# Recognising a Thioredoxin Surface: Strand, Loop and Charge

The target is thioredoxin from Cocleimonas, possibly a single domain of it: MNKVAELDEFTIHEVLSDLDGIALVFFSGPHCASCHHLKSLLNTEFKKFVDHFHDFAAFEIKADKAAALVNEFGVFHLPSMYLYNDGEFHCELHAEAITRKLIEAIELALTKPAEEEP

The binder is an 88-residue miniprotein, which starts as: NRVNAFFDEAAGLFLVAVGDEETGEMEIAIPAEGLSEDEARARVEAFLPDEDDDDDEDLIRDVERETRRGHEVYVVTLSLAEVLRRLQ

The two are predicted to dock like this:
């Protein structure tokens, strides 16, 4: 079952502002193998994220369909990952697409103040 | 706006190019660590090989070095028309 919901420029603010807990949002492209790997990891290992964070959601923004968001976020590489906490932008997330490394990166990011929204 | 992605084998990253039809330009940022401007230009040319025999306009209009979110990058400005021509 696909656990990664799609967002676009029309849905992103409403969807994210209504969420409690952790949301991981990433930009993807159609020929981006590392994007496909990240999405697959999030789907197959979703339970581990929920077990750790309790309230966890994952979202994909397709860069080739959502150019307005690409511009707004200043996206220059794929995948690009962003963390939201309780409906608020927290940071750009930099981590290898390995479950333990992603969890550790999210934990570390949450110990720091939120970055300026793009 | 128009978005394309190009795989940079040396960096192991998919790089995003954003085009603007009003200016006729497309912009791509390339990680600059360990890379000269000439090497960055060569990488961009390699993403978009020119198979046309005609003497055509330059693909690259400008290269500037910037810092984005703690990373040094070359911001390469491309002719949008030339990008689209080479993608055919």
């Amino acid at each position: 079952m696909n656990k990664v919901a799609e967002l676009d420029e029309f849905t992103i603010h409403e969807v994210l502002s209504d969420l409690d807990g952790i949301a991981l949002v990433f930009f993807s492209g159609p020929h981006c193998a590392s994007c496909h790997h990240l999405k697959s990891l999030l789907n197959t290992e979703f339970k581990k994220f929920v077990d750790h964070f309790h309230d966890f959601a994952a979202f994909e923004i397709k860069a080739d369909k959502a150019a307005a968001l690409v511009n707004e976020f200043g996206v220059f590489h794929l995948p690009s990952m962003y963390l939201y906490n309780d409906g608020e932008f927290h940071c750009e997330l930099h981590a290898e697409a390995i479950t333990r490394k992603l969890i550790e990166a999210i934990e570390l990011a949450l110990t720091k103040p939120a970055e300026e929204e793009p | 706006n128009r978005v394309n992605a190009f795989f940079d084998e040396a960096a192991g990253l998919f790089l995003v190019a954003v085009g603007d039809e009003e200016t006729g330009e497309m912009e791509i940022a390339i990680p600059a660590e360990g890379l000269s401007e000439d090497e960055a230009r060569a990488r961009v040319e390699a993403f978009l090989p020119d198979e046309d025999d005609d003497d055509d306009e330059d693909l690259i209009r400008d290269v500037e070095r910037e810092t984005r979110r703690g990373h040094e990058v070359y911001v390469v400005t491309l002719s949008l028309a030339e990008v689209l021509r080479r993608l055919q």

Structures and outcomes alike are computed: a structure prediction model's confidence in the interface stands in for laboratory measurement throughout.

## The First Strand

The first variant carries one mutation, alanine 5 to proline, and it ranks far worse in silico than the starting design, which stays the incumbent. Ala5 sits on the binder's first strand, lightly touching the target's Leu78. With proline there, the model no longer settles on a reliable placement, so no new contacts can be compared. Proline lacks the backbone NH of other residues, which may unsettle the strand in this sequence.

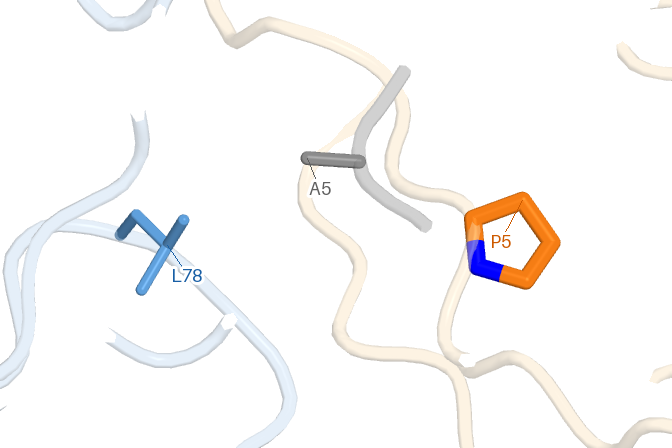
Alanine 5 to proline, with the variant laid onto the earlier design's pose: old side chain gray, new one orange, and the target's Leu78 blue. In every panel, a dashed line is a polar contact in that particular model; the discussion ignores those that don't recur across predictions.

## The Second Strand and Its Surroundings

The next variant combines leucine 13 to glutamine, valine 16 to leucine and aspartate 54 to proline. It outperforms the starting design in silico and becomes the incumbent. On the second strand, Val16 lies against the target's Val75, Phe76, His77 and Leu78; Leu16 gives up His77 but gains Ala63, and keeps the backbone hydrogen bond to Phe76. Gln13 now meets His77, where Leu13 had no steady partner. Residue 54, in a loop, contacts nothing before or after. Leucine's larger hydrophobic side chain may cover this surface better, but the three mutations share the credit.

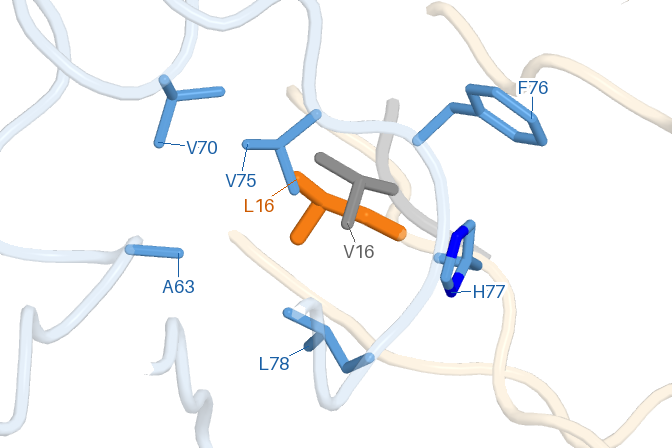
Valine 16 to leucine, with the target's Ala63, Val70, Val75, Phe76, His77 and Leu78.

Valine 3 to threonine, leucine 15 to alanine and leucine 16 to alanine come together in the following variant. Computed binding goes down sharply, and the incumbent stands. Val3 had rested on the target's Ala63 and Asp64, Leu15 had only grazed Phe76 and His77, and Leu16 had covered Ala63, Val75, Phe76 and Leu78. None of these contacts can be traced in the variant, whose pose is unreliable. The likely cost is lost hydrophobic surface, though the shares of the three cannot be separated.

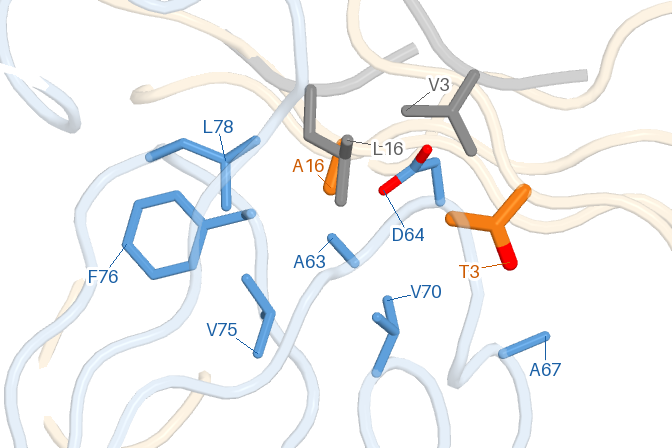
Leucine 16 to alanine and valine 3 to threonine, with the target's Ala63, Asp64, Ala67, Val70, Val75, Phe76 and Leu78.

## The Loop Before the Fifth Strand

Glycine 70 to arginine is a single mutation, and it is predicted to improve binding; the variant becomes the incumbent. Gly70 has no steady contact with the target, whereas Arg70 forms a salt bridge with the target's Glu115. Nearby, the Arg69 side chain gains a hydrogen bond to the backbone of Glu116, and His71 gains one to Glu92. A positive charge beside an acidic stretch of the target is the probable reason.

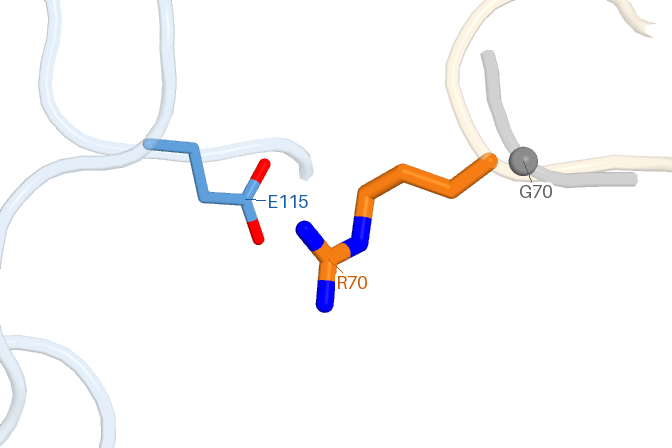
Glycine 70 to arginine, with the target's Glu115.

## Three Strands and the Loop

Another variant joins alanine 5 to proline, phenylalanine 14 to threonine and alanine 29 to serine. It ranks far lower than the incumbent, which is kept. Phe14, on the second strand, had covered the target's Cys32, Ala33 and Leu78 while its backbone bonded to Leu78; Ala29, on the third, had rested on Phe76. The predicted complex is too uncertain to show what replaces them. Serine's polarity against Phe76 may contribute, but nothing here isolates it.

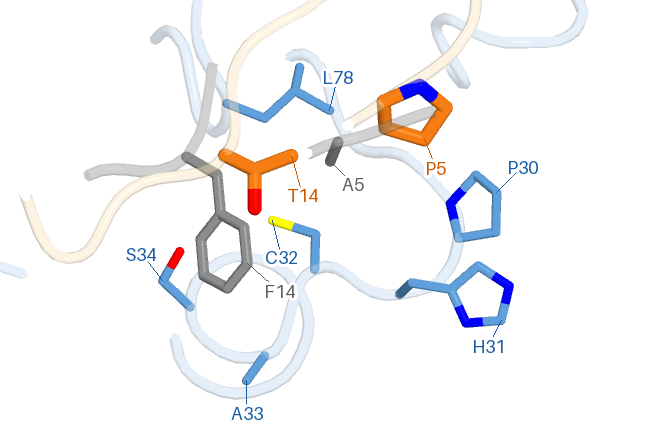
Phenylalanine 14 to threonine and alanine 5 to proline, with the target's Pro30, His31, Cys32, Ala33, Ser34 and Leu78.

With valine 3 to lysine, leucine 16 to methionine and arginine 69 to leucine, the variant underperforms by a wide margin in silico, and the incumbent is unchanged. Arg69 had touched the target's Phe89 and Pro118, paired with Glu115 and hydrogen-bonded to the backbone of Glu116. The model finds no dependable arrangement for the new trio. Leucine cannot supply arginine's charge, a plausible part of the loss alongside the changes at 3 and 16.

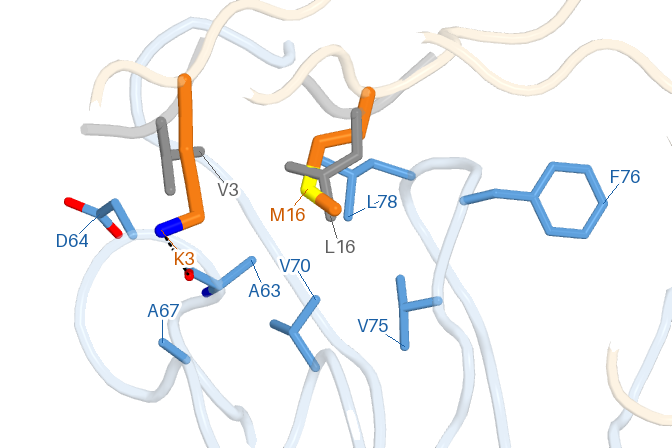
Leucine 16 to methionine and valine 3 to lysine, with the target's Ala63, Asp64, Ala67, Val70, Val75, Phe76 and Leu78.

Phenylalanine 14 to threonine is then tried alone. It is predicted to impair binding, and the incumbent remains. Thr14 still touches the target's Cys32 and Leu78 and keeps the backbone bond to Leu78, but loses Ala33; Arg69 also loses its hydrogen bond to the backbone of Glu116. In this sequence, threonine's smaller hydrophobic surface probably counts against it.

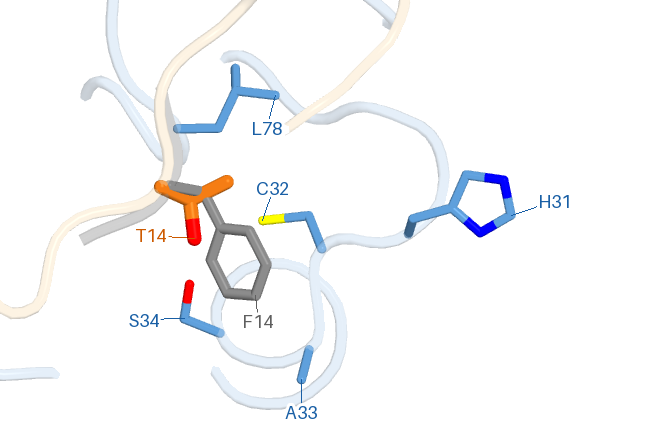
Phenylalanine 14 to threonine, with the target's His31, Cys32, Ala33, Ser34 and Leu78.

Alanine 5 to proline, glutamine 13 to threonine and phenylalanine 14 to valine make up the next variant, which ranks far worse than the incumbent and is set aside. Gln13 had met the target's His77, and Phe14 had covered Cys32, Ala33 and Leu78. No trustworthy pose emerges to show their successors at work. Both second-strand replacements are smaller and may reach less of the target, but the effect of proline 5 is mixed in.

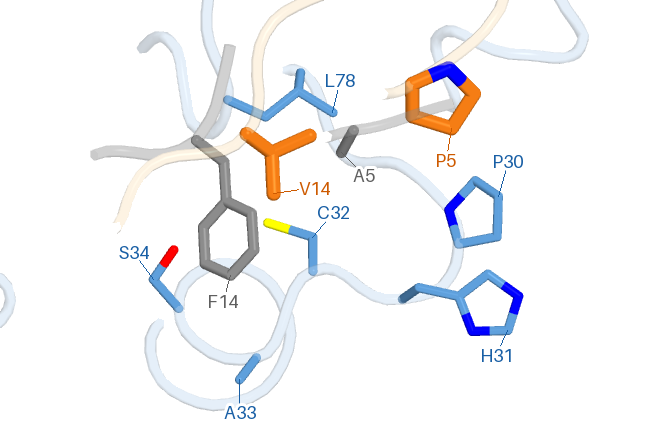
Phenylalanine 14 to valine and alanine 5 to proline, with the target's Pro30, His31, Cys32, Ala33, Ser34 and Leu78.

Asparagine 1 to phenylalanine, alanine 5 to tryptophan and phenylalanine 14 to isoleucine follow together. Computed binding falls heavily, leaving the incumbent in place. Yet Phe1 gains the target's Ala67 and Asn71, Trp5 gains Pro30 and Asp64, and Ile14 loses only Ala33. Elsewhere, Leu16 loses Ala63 and Arg69 loses its bond to the backbone of Glu116. These contacts do not explain so large a drop; more aromatic surface is evidently no guarantee of a better prediction.

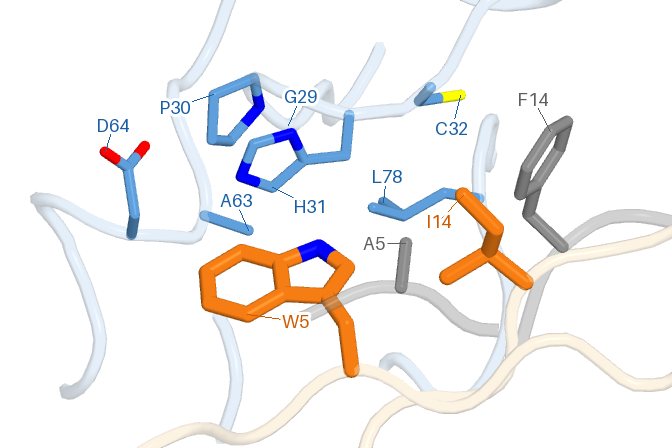
Phenylalanine 14 to isoleucine and alanine 5 to tryptophan, with the target's Gly29, Pro30, His31, Cys32, Ala63, Asp64 and Leu78.

A variant with asparagine 4 to histidine, leucine 16 to aspartate and arginine 70 to isoleucine ranks far below the incumbent, which carries on. Asn4 had only skimmed the target's His31, but Leu16 had lain on Ala63, Val75, Phe76 and Leu78, and Arg70 had paired with Glu115. The new placement cannot be read with confidence. Aspartate's charge is poorly suited to a hydrophobic patch, and this may weigh heavily, though the lost arginine may matter too.

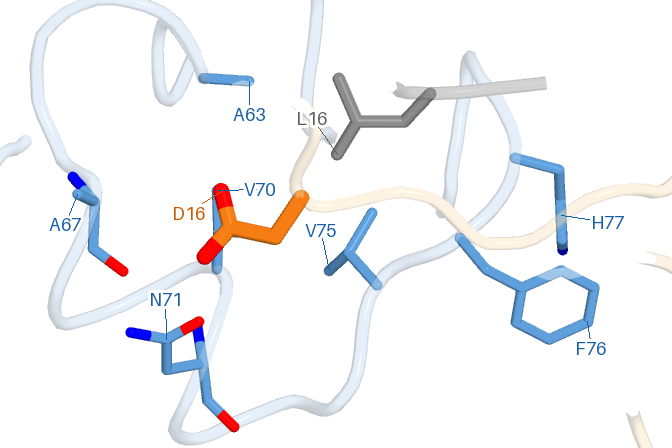
Leucine 16 to aspartate, laid onto the earlier design's pose, with the target's Ala63, Ala67, Val70, Asn71, Val75, Phe76 and His77.

## The Fifth Strand

Histidine 71 to asparagine, a single mutation, is predicted to impair binding severely, and the incumbent holds. His71 lies against the target's Phe76 and hydrogen-bonds to Glu92. Asn71 keeps the first contact and loses the second. Asparagine is polar but smaller, so it may fail to reach Glu92.

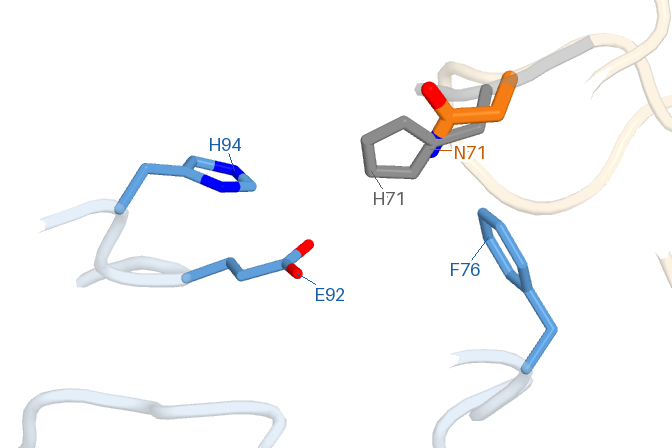
Histidine 71 to asparagine, with the target's Phe76, Glu92 and His94.

## Strands and Loop Together

Alanine 5 to proline, leucine 16 to tyrosine and arginine 69 to methionine are combined next. The variant underperforms greatly in silico, and the incumbent is retained. At stake are Leu16's contacts with the target's Ala63, Val75, Phe76 and Leu78, and Arg69's salt bridge with Glu115; the model gives no firm picture of what succeeds them. Tyrosine's bulk may not suit leucine's place, but three mutations blur the cause.

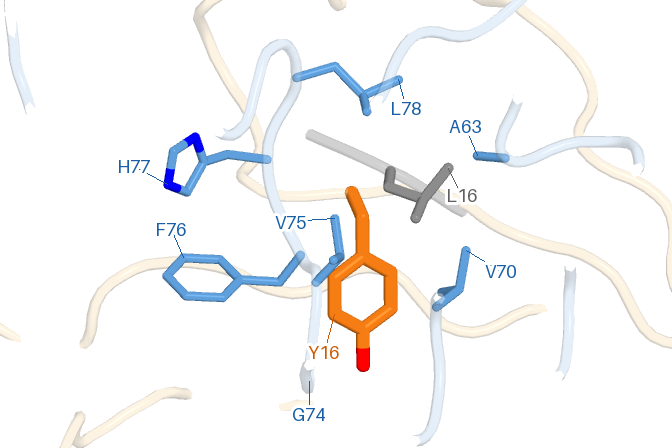
Leucine 16 to tyrosine, laid onto the earlier design's pose, with the target's Ala63, Val70, Gly74, Val75, Phe76, His77 and Leu78.

Arginine 2 to phenylalanine, alanine 5 to proline and phenylalanine 14 to threonine form another variant. It ranks far higher than the incumbent and takes its place. Pro5 now rests on the target's Pro30, Asp64 and Leu78. Thr14 gives up Ala33 but keeps Cys32, Leu78 and its backbone bond, while its side chain gains a hydrogen bond to the backbone of His31. Asn1 also bonds to Asn71, and Val3 adds Ala67 and Val70. Threonine's hydroxyl, which phenylalanine lacks, may help here, although threonine 14 alone ranked worse. Phe2 touches nothing on the target, so its part in the gain stays open.

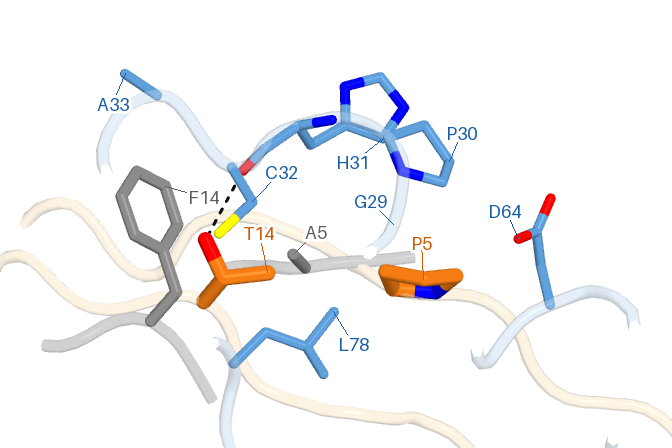
Phenylalanine 14 to threonine and alanine 5 to proline, with the target's Gly29, Pro30, His31, Cys32, Ala33, Asp64 and Leu78.

## Positions Outside the Contact Surface

Aspartate 52 to asparagine, aspartate 62 to asparagine and leucine 80 to methionine arrive as a set. Computed binding goes down by a large amount, so the incumbent stays. None of the three positions contacts the target before or after. Even so, Asn1 loses its bond to the target's Asn71, and Val3 loses Ala63 and Val70. The effect may be indirect; the contacts do not reveal how it arises.

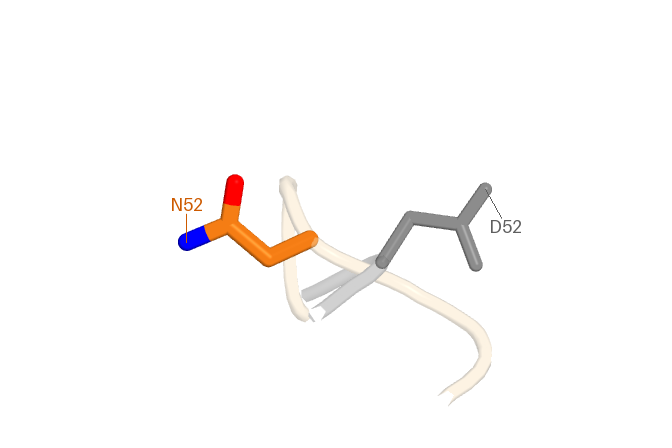
Aspartate 52 to asparagine, with the old binder laid onto the new pose and no target residue close enough to be drawn.

## The Second Strand at Position 16

Leucine 16 to valine, made alone, ranks far worse than the incumbent, which is kept. Leu16 covers the target's Val75, Phe76 and Leu78, with a backbone bond to Phe76. Once valine replaces it, the predicted pose becomes unreliable. Valine is also hydrophobic, so its smaller size is the likelier problem.

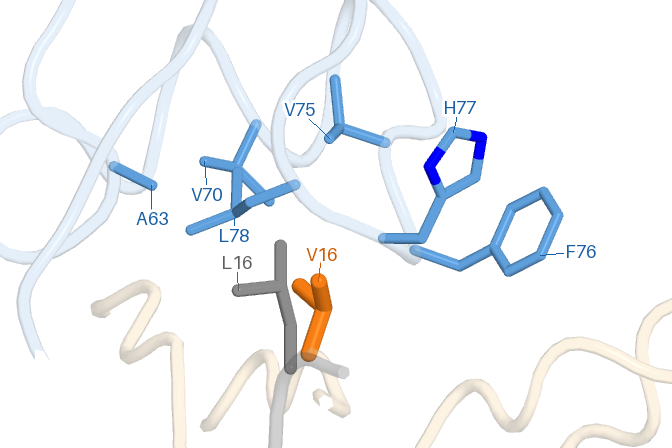
Leucine 16 to valine, laid onto the earlier design's pose, with the target's Ala63, Val70, Val75, Phe76, His77 and Leu78.

## The Fifth Strand at Position 71

Histidine 71 to asparagine returns, now in the newer incumbent, and again the variant ranks far lower; the incumbent survives. His71 had touched the target's Phe76 and Glu92 and hydrogen-bonded to Glu92. Asn71 retains only a faint contact with Phe76. Pro5 loses Asp64 and Leu78, and Asn1 loses Asn71. As before, asparagine's smaller side chain probably falls short of Glu92.

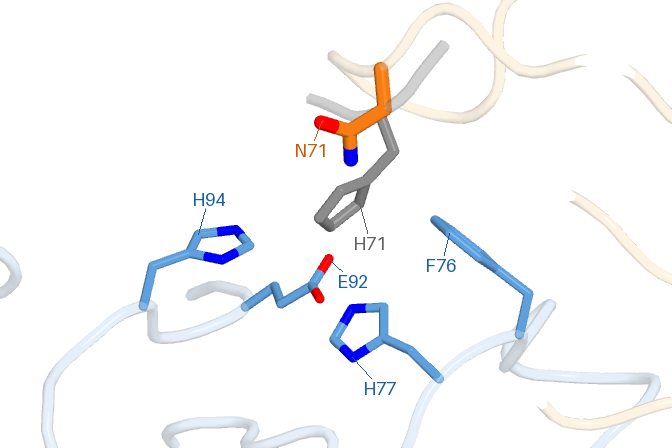
Histidine 71 to asparagine, with the target's Phe76, His77, Glu92 and His94.

## The Third Strand and the Basic Cluster

Alanine 29 to proline, arginine 68 to aspartate and arginine 69 to glutamate are introduced together. The variant is predicted to bind far less well, and the incumbent stays. Ala29 had rested on the target's Phe76, Arg68 had bonded to the backbone of Gly74, and Arg69 had paired with Glu115. No dependable pose replaces that network. Acidic side chains facing the target's glutamates would be expected to repel, though proline 29 may also do harm.

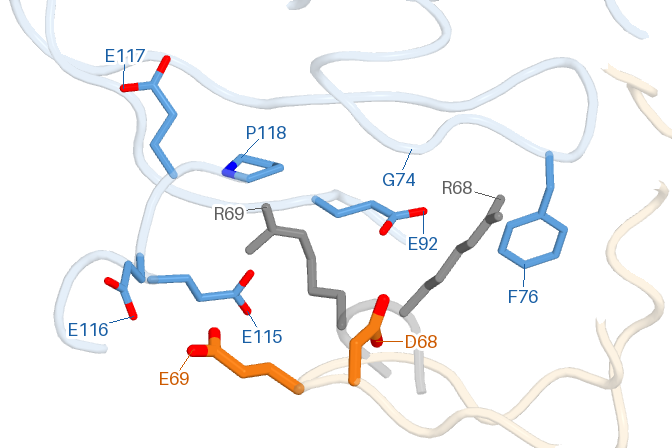
Arginine 69 to glutamate and arginine 68 to aspartate, with the target's Gly74, Phe76, Glu92, Glu115, Glu116, Glu117 and Pro118.

## The Whole Interface

The best design overall is the variant that brought in phenylalanine 2, proline 5 and threonine 14, on top of glutamine 13, leucine 16, proline 54 and arginine 70. It ranks far better in silico than the starting design: NFVNPFFDEAAGQTLLAVGDEETGEMEIAIPAEGLSEDEARARVEAFLPDEDDPDDEDLIRDVERETRRRHEVYVVTLSLAEVLRRLQ

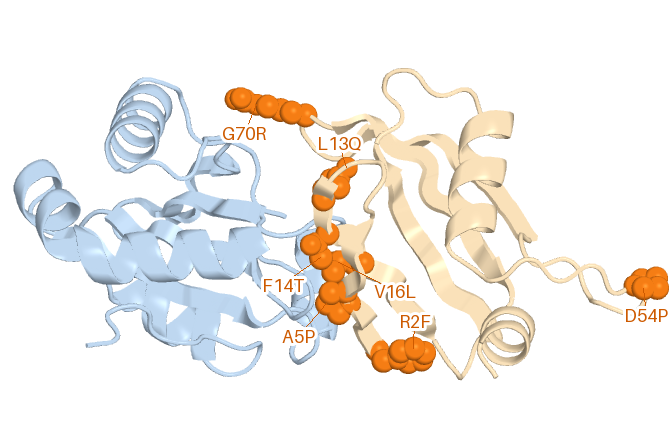
The whole complex, with the target pale blue, the binder pale orange, and the side chains that differ from the start shown as orange spheres.

## What This Target Wants from a Binder

The predictions favor a hydrophobic centre flanked by positive charge. Position 16 wants leucine, set against the target's Val75, Phe76 and Leu78. Valine fails there on its own, and alanine, methionine, aspartate and tyrosine all appear in variants that rank far worse. Around it, valine 3 and the small alanine 29 are best left alone, though their replacements were only tested in company.

At the target's acidic edge, position 70 favors arginine, which gains on its own by meeting Glu115. Arginine at 69 also looks valuable: leucine, methionine and glutamate there all belong to poorly ranked combinations. Position 71 wants histidine, which reaches both Phe76 and Glu92; asparagine fails in two different backgrounds. Acidic side chains are best avoided along this edge.

Positions 5 and 14 depend on their surroundings. Proline 5 and threonine 14 each rank lower alone, yet belong to the best design alongside phenylalanine 2, so they are best treated as a set. Finally, a residue that never touches the target is not automatically free to change, as the variant altered at 52, 62 and 80 suggests.